An arginine on a strand of thiamine pyrophosphokinase from Spirochaetota stands out at this site, with more basic residues on one side and a hydrophobic isoleucine and valine nearby. Facing it is a 71-residue minibinder. Every structure and binding outcome here is computed, and nothing has been measured.

Target sequence: MSHALIITGGGAPNALEDLHLEAYRFIIAADSGIEFAERHGLFADIWVGDFDSAKTRPERVGEVIRKDHDVKLESDTELALMIGRKRGMETYTLIGGGGYRMDHLLQTYSLFGRYGLPLAWHTKYESLYSVHRKRRFITSAGRTLSFLPAFSVGRSVVNASELVWPLTDYLLTAESISLSNRTASEVLEVSVEGDPIFLCFPVADTGS

Starting binder: RLPSDKARRYAEDLAADLRAGDVTINEAVFQMMELRPAAGVDDPDDPDAIEFEYIRDAEGEIVDLRARLPR

The two are predicted to dock like this:
């Protein structure tokens, strides 16, 4: 499977139980994202960033790629996505890059049209999962979730029945987002016609 | 933990979605990656543990998946 785990700095999740980090076989760390990888015993196959020349290489990293800091400006996230694509990674999971600054979140969101949607995006506050046509989720009843367009311009017809408020041929656009629904079962099936969507699961106080 | 009958149904439905073209192979494999820990896959002490098999073509690429019932 040509799938990368991409770890960026900032806004990484605190709770790891649903991340399945041990299952990933190709890991790219962007700049300070290497700290998350080291903390969790992950070997980053690639570490990319604009390191100063005096910075020592971490013991547990493969290839190091320096970005040219004289050239403005792919974000560290964009550079990691470009490298993953050049290395033949067809899909990816994104960790970090979320949290508290709207401009950073919007910049990350803006990359998805060029680099494809992440299959999962995990931040300190939420996990987002892309759905192109159909996807099933392992969850528990009572989990809060929201349905979001994956792109700023798009239309999706969404069906999902294992919800407290079922969606039946629901027209999802940037003007008709479905916030704060709840799962009603341990498994949720979502189907989509038209443009892809994100499901957003906020980090729950009770876990599950 | 997802019960074994639901985990089996999940994997069977995922395989059907793959055959129908409703998911790509990377999407299917990623969803299986999330299912395995939730279902206790390959637990030798669980008589209801489900075995999952990837079907590969001549080039070694995954083109299908199956869930097998224990014994």

The arginine is R136. The binder's first helix lies over it and the target's I138 and V187, while the second runs past the target's R135 toward its N-terminal residues. Each round mutates the parent sequence, meaning the best design so far.

With Y10F in the first round, predicted binding improves. The binder's Y10, on the first helix, packs against the target's R136, I138 and V187 and hydrogen-bonds to the R136 backbone. Phenylalanine gives up that bond but keeps the packing, so the hydroxyl may not repay the cost of shedding water in this greasy spot. F10 joins the parent sequence.

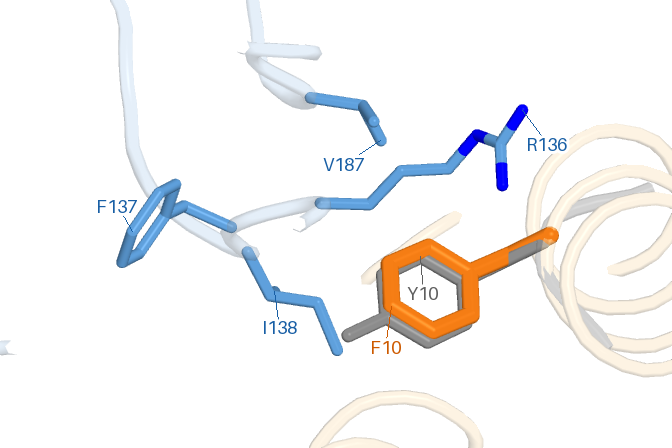
Y10F beside the target's R136, I138 and V187, with the old side chain gray, the new one orange and target residues blue. In every panel, a dashed line is a polar contact in that particular model; the text follows the consensus of the predictions, so the two can differ.

Owing to L65I/R68Y, the modelled complex strengthens. Both positions lie on the binder's second strand, and neither has a steady target contact before or after. The binder's D17 does gain packing on the target's K134. Isoleucine and tyrosine both suit strands and might steady the fold, but the contacts don't explain the gain or apportion it. Both mutations are kept.

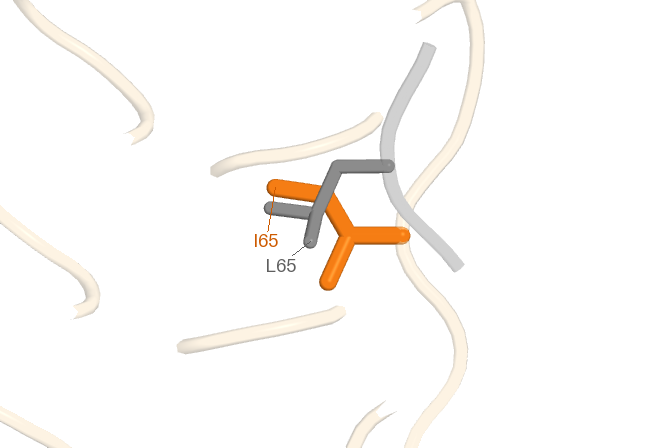
L65I, with no target residue close enough to draw.

Next, F10Y/L35W seems to hurt predicted binding badly. The restored tyrosine regains its bond to the target's R136 backbone but loses V187. On the second helix, tryptophan touches the target's I138 as leucine did, while the binder's A38 loses that contact. The large indole may crowd the patch, though the pair also reverses a favorable mutation, so tryptophan cannot take all the blame. The parent sequence stands.

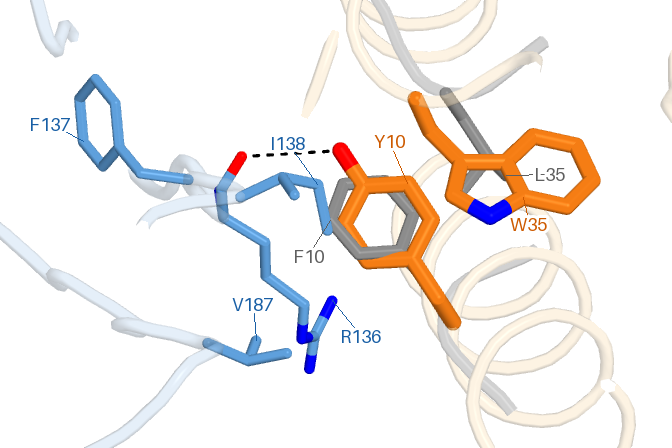
F10Y/L35W near the target's R136, I138 and V187.

F30L, compared with the parent sequence, is predicted to roughly preserve affinity. From the second helix, F30 reaches the target's H3, Y24, L119, A120 and R135. Leucine keeps H3 and L119 and picks up the target's M1, while the binder's E27 settles against L119. A ring is apparently dispensable here, but with no clear gain F30 stays.

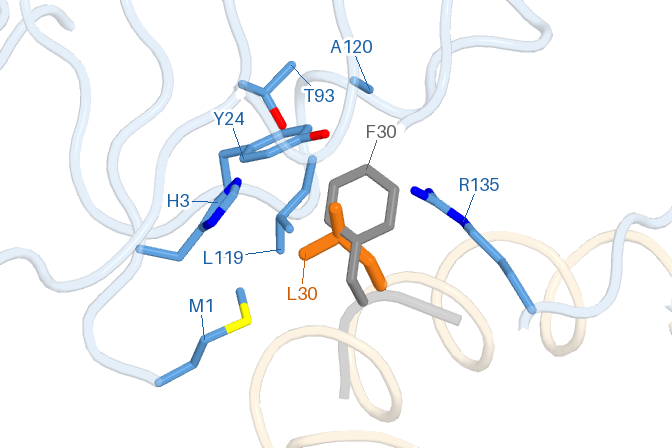
F30L among the target's M1, H3, Y24, L119, A120 and R135.

The binder bearing F10V/A38Q performs much like the parent sequence in the predictions. Valine retains only the target's V187, letting go of R136 and I138, and glutamine packs on I138 as alanine did. The binder's L2 now reaches I138 too, and its E34 forms a salt bridge with the target's R135, which may offset the smaller side chain. Neither mutation is kept.

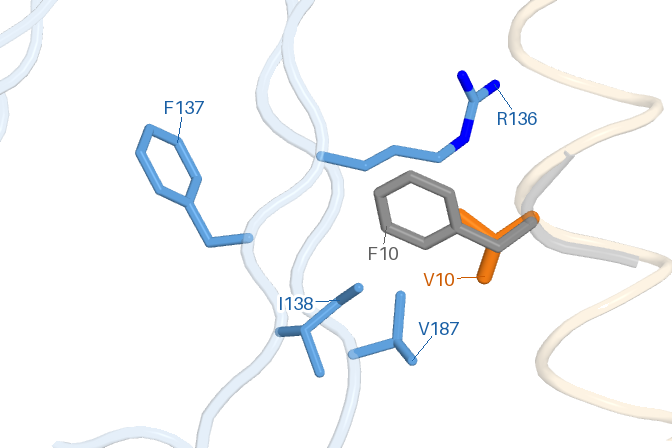
F10V near the target's R136, I138 and V187.

As a result of F30M/A38I, predicted affinity is lost. Methionine holds only the target's L119 out of the broad phenylalanine footprint, and isoleucine still touches I138. A flexible chain may fill the site less well than phenylalanine or leucine, but a β-branched residue could equally strain the helix at position 38. The pair is dropped.

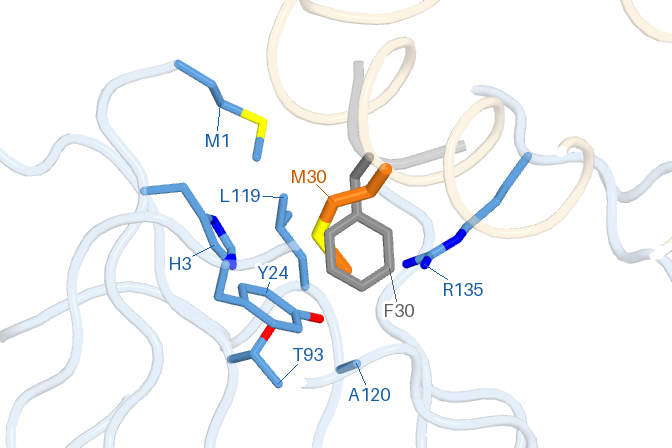
F30M with the target's H3, Y24, L119, A120 and R135.

With N26F, predicted binding deteriorates sharply. The binder's N26, on the second helix, packs against the target's M1 and T91 and hydrogen-bonds to T91 and the S2 backbone. Phenylalanine can make neither bond and simply rests on the target's E90 and T91. That suggests the small amide is an anchor that bulk cannot replace, and N26 remains.

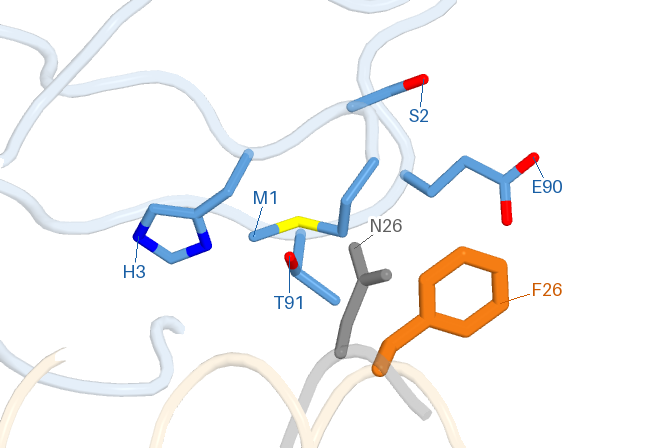
N26F beside the target's M1, S2, E90 and T91.

Under N26D/Q31H, the modelled complex weakens greatly. Aspartate is about the size of asparagine, yet it loses the same hydrogen bonds and puts a negative charge near the target's E90. Further along the helix, histidine keeps glutamine's packing on the target's R135 and trades a bond to the R136 backbone for one to R135. Given N26F, position 26 is the likelier culprit, although Q31H is never tested alone. Both are discarded.

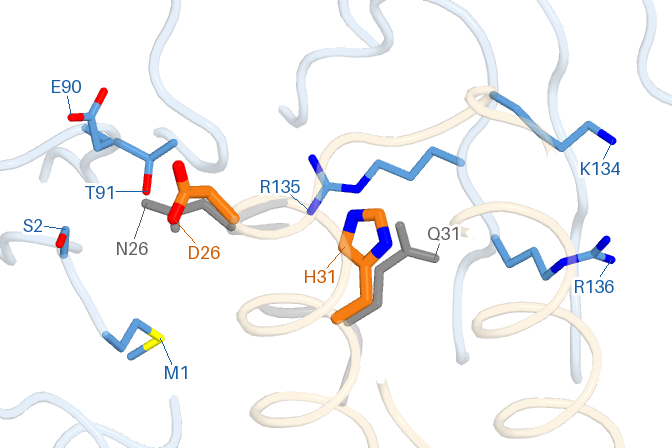
N26D/Q31H with the target's S2, E90, T91, R135 and R136.

E27T appears to hurt predicted binding. The binder's glutamate reaches from the second helix to hydrogen-bond with the target's H132, whereas threonine only grazes L119. The shorter side chain probably cannot span the gap, so E27 is retained.

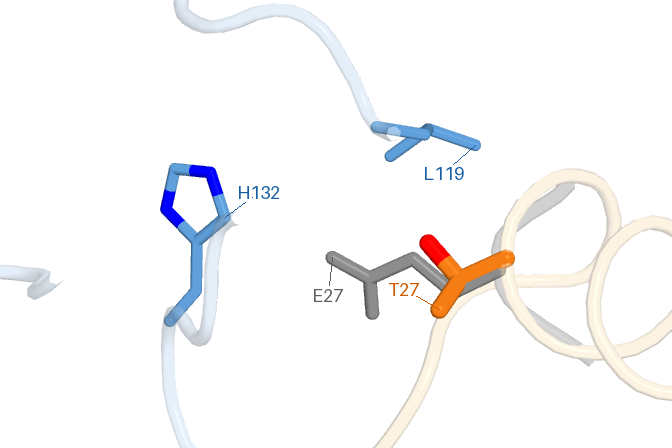
E27T near the target's L119 and H132.

A38E is predicted to leave affinity about where the parent sequence has it. Glutamate packs on the target's I138 just as alanine does, and the binder's L2 also gains contact there. Together with the earlier glutamine, this suggests an edge position where a polar tip can point into solvent. Alanine stays.

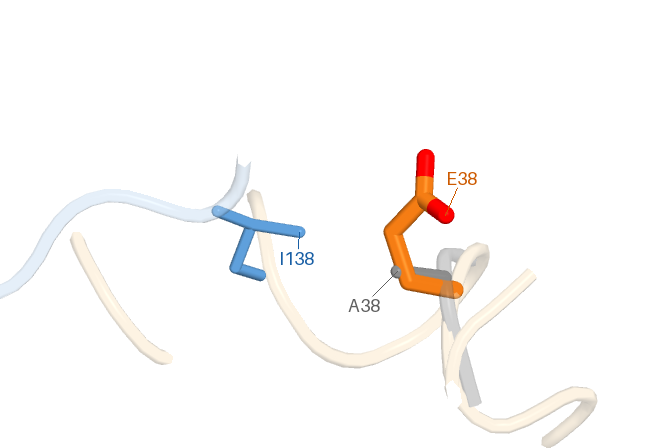
A38E next to the target's I138.

The binder bearing Q31M/P70R outperforms the parent sequence in the predictions. Methionine gives up glutamine's bond to the target's R136 backbone and packs along both R135 and R136, whose aliphatic stems can suit a nonpolar partner. The binder's D13 gains a salt bridge to R136, and its D22 and V23 pack on the target's K134, though F30 loses the target's Y24. Loop position 70 has no steady target contact either way. Methionine is the more direct explanation, but the two are not separated, and both enter the parent sequence.

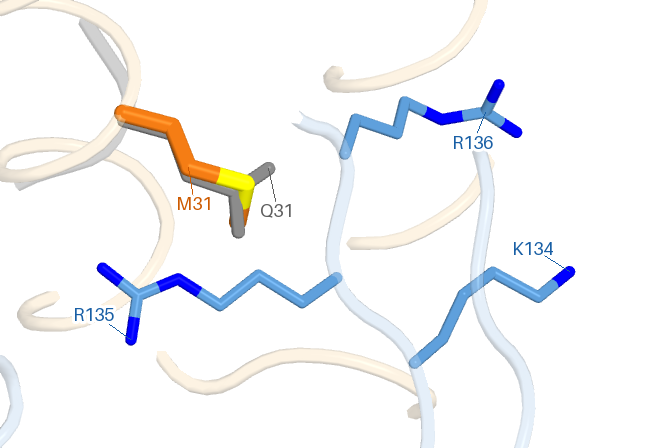
Q31M against the target's K134, R135 and R136.

As a result of A20R/P37A, predicted affinity falls. A20, on the binder's first helix, has no steady target contact, and arginine there brings positive charge close to the target's K134 and R136. On the second helix, alanine packs on the target's H20, which proline only brushes, while the binder's L2 loses the target's V187. Repulsion is plausible, but this round cannot separate it from the loss of proline. Neither is adopted.

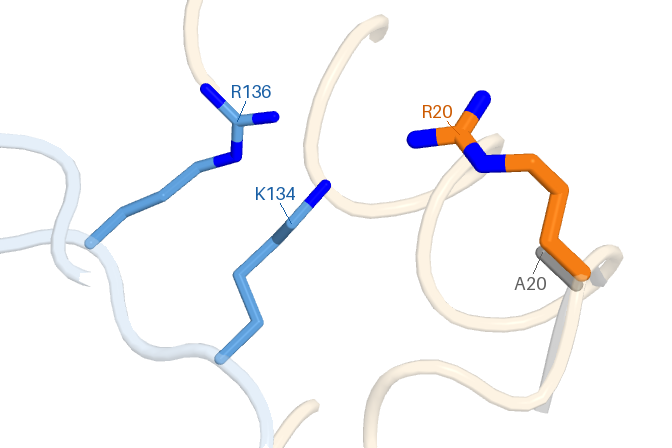
A20R near the target's K134 and R136.

With S4P/A15Q, predicted binding deteriorates. Neither of these first-helix positions touches the target steadily, before or after. The binder's L2 gains the target's I138 and its D17 loses packing on K134, which hardly explains the result. An effect on the helix itself is possible, and the parent sequence is unchanged.

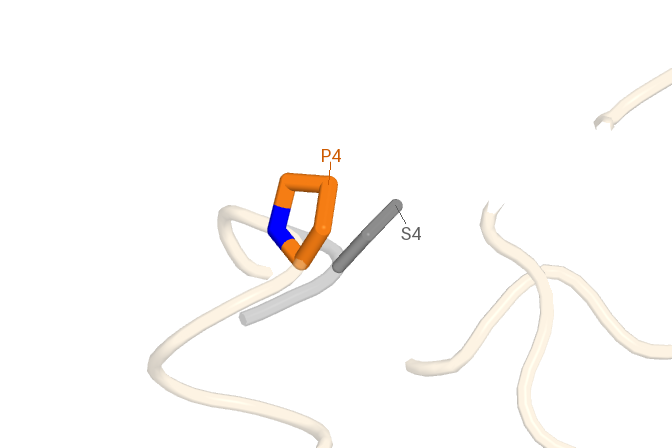
S4P, with no target residue near enough to show.

Owing to R1M/V29I, the modelled complex weakens severely. The binder's first residue has no steady target contact in either form, and isoleucine on the second helix packs on the target's M1 as valine does. Nearby, however, the binder's N26 loses M1 and its bonds to the target's S2 backbone and T91, bonding to E90 instead. The extra bulk may dislodge that anchor, though V29I is not isolated. Both are dropped.

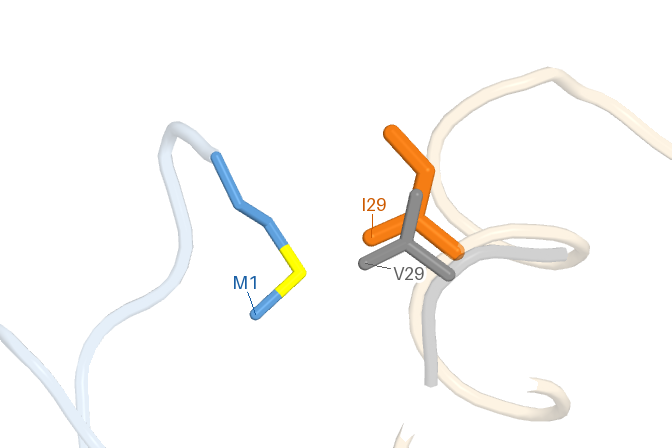
V29I against the target's M1.

P37A on its own seems to hurt predicted binding. Alanine again packs on the target's H20, but the binder's L2 loses V187, its N26 loses M1, and its F30 exchanges R135 for Y24. Proline may shape the second helix in a way that seats these distant contacts, so it stays. This also means the earlier loss with A20R/P37A need not come from the arginine.

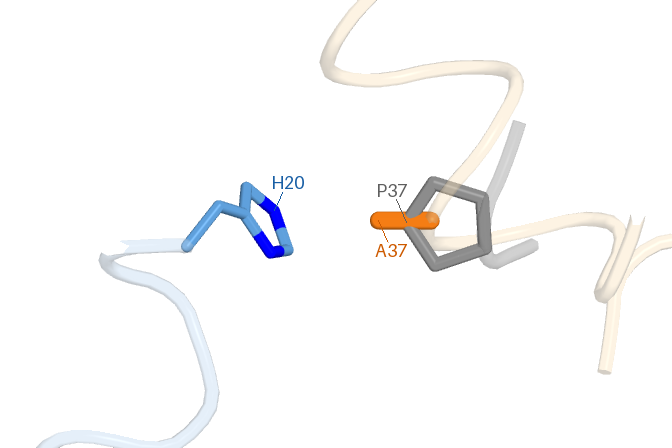
P37A beside the target's H20.

The best design overall carries Y10F/Q31M/L65I/R68Y/P70R. It is predicted to bind far better than the start, and its interface is modelled with confidence.

Final binder: RLPSDKARRFAEDLAADLRAGDVTINEAVFMMMELRPAAGVDDPDDPDAIEFEYIRDAEGEIVDIRAYLRR

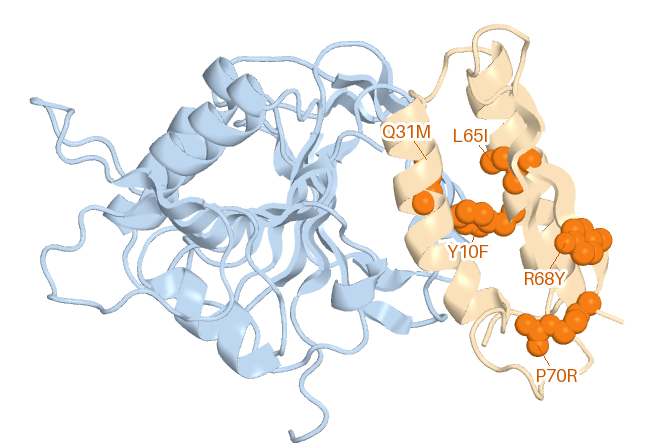
The whole final complex, with the target pale blue, the binder pale orange and side chains that differ from the start as orange spheres.

The predictions favor a binder that meets this target's basic strand with both acids and nonpolar packing. The binder's D13, D17 and D22 pair with the target's R133, K134 and R136, and its K6 with the target's E186, although none of these is mutated here. Binder position 10 prefers phenylalanine to tyrosine, with valine tolerated alongside A38Q. Methionine at 31 appears to suit the arginine stems, and position 30 accepts phenylalanine or leucine. Polar contacts matter at N26, whose neutral amide bonds to the target's S2 backbone and T91, and at E27, which reaches the target's H132. Proline is favored at 37, while 38 tolerates alanine, glutamine or glutamate.

The clearest things to avoid are an aromatic or acidic residue at binder position 26, threonine at 27 and alanine at 37. Extra bulk at 29 or 35 and positive charge at 20 are also suspect, though that evidence comes only from paired mutations.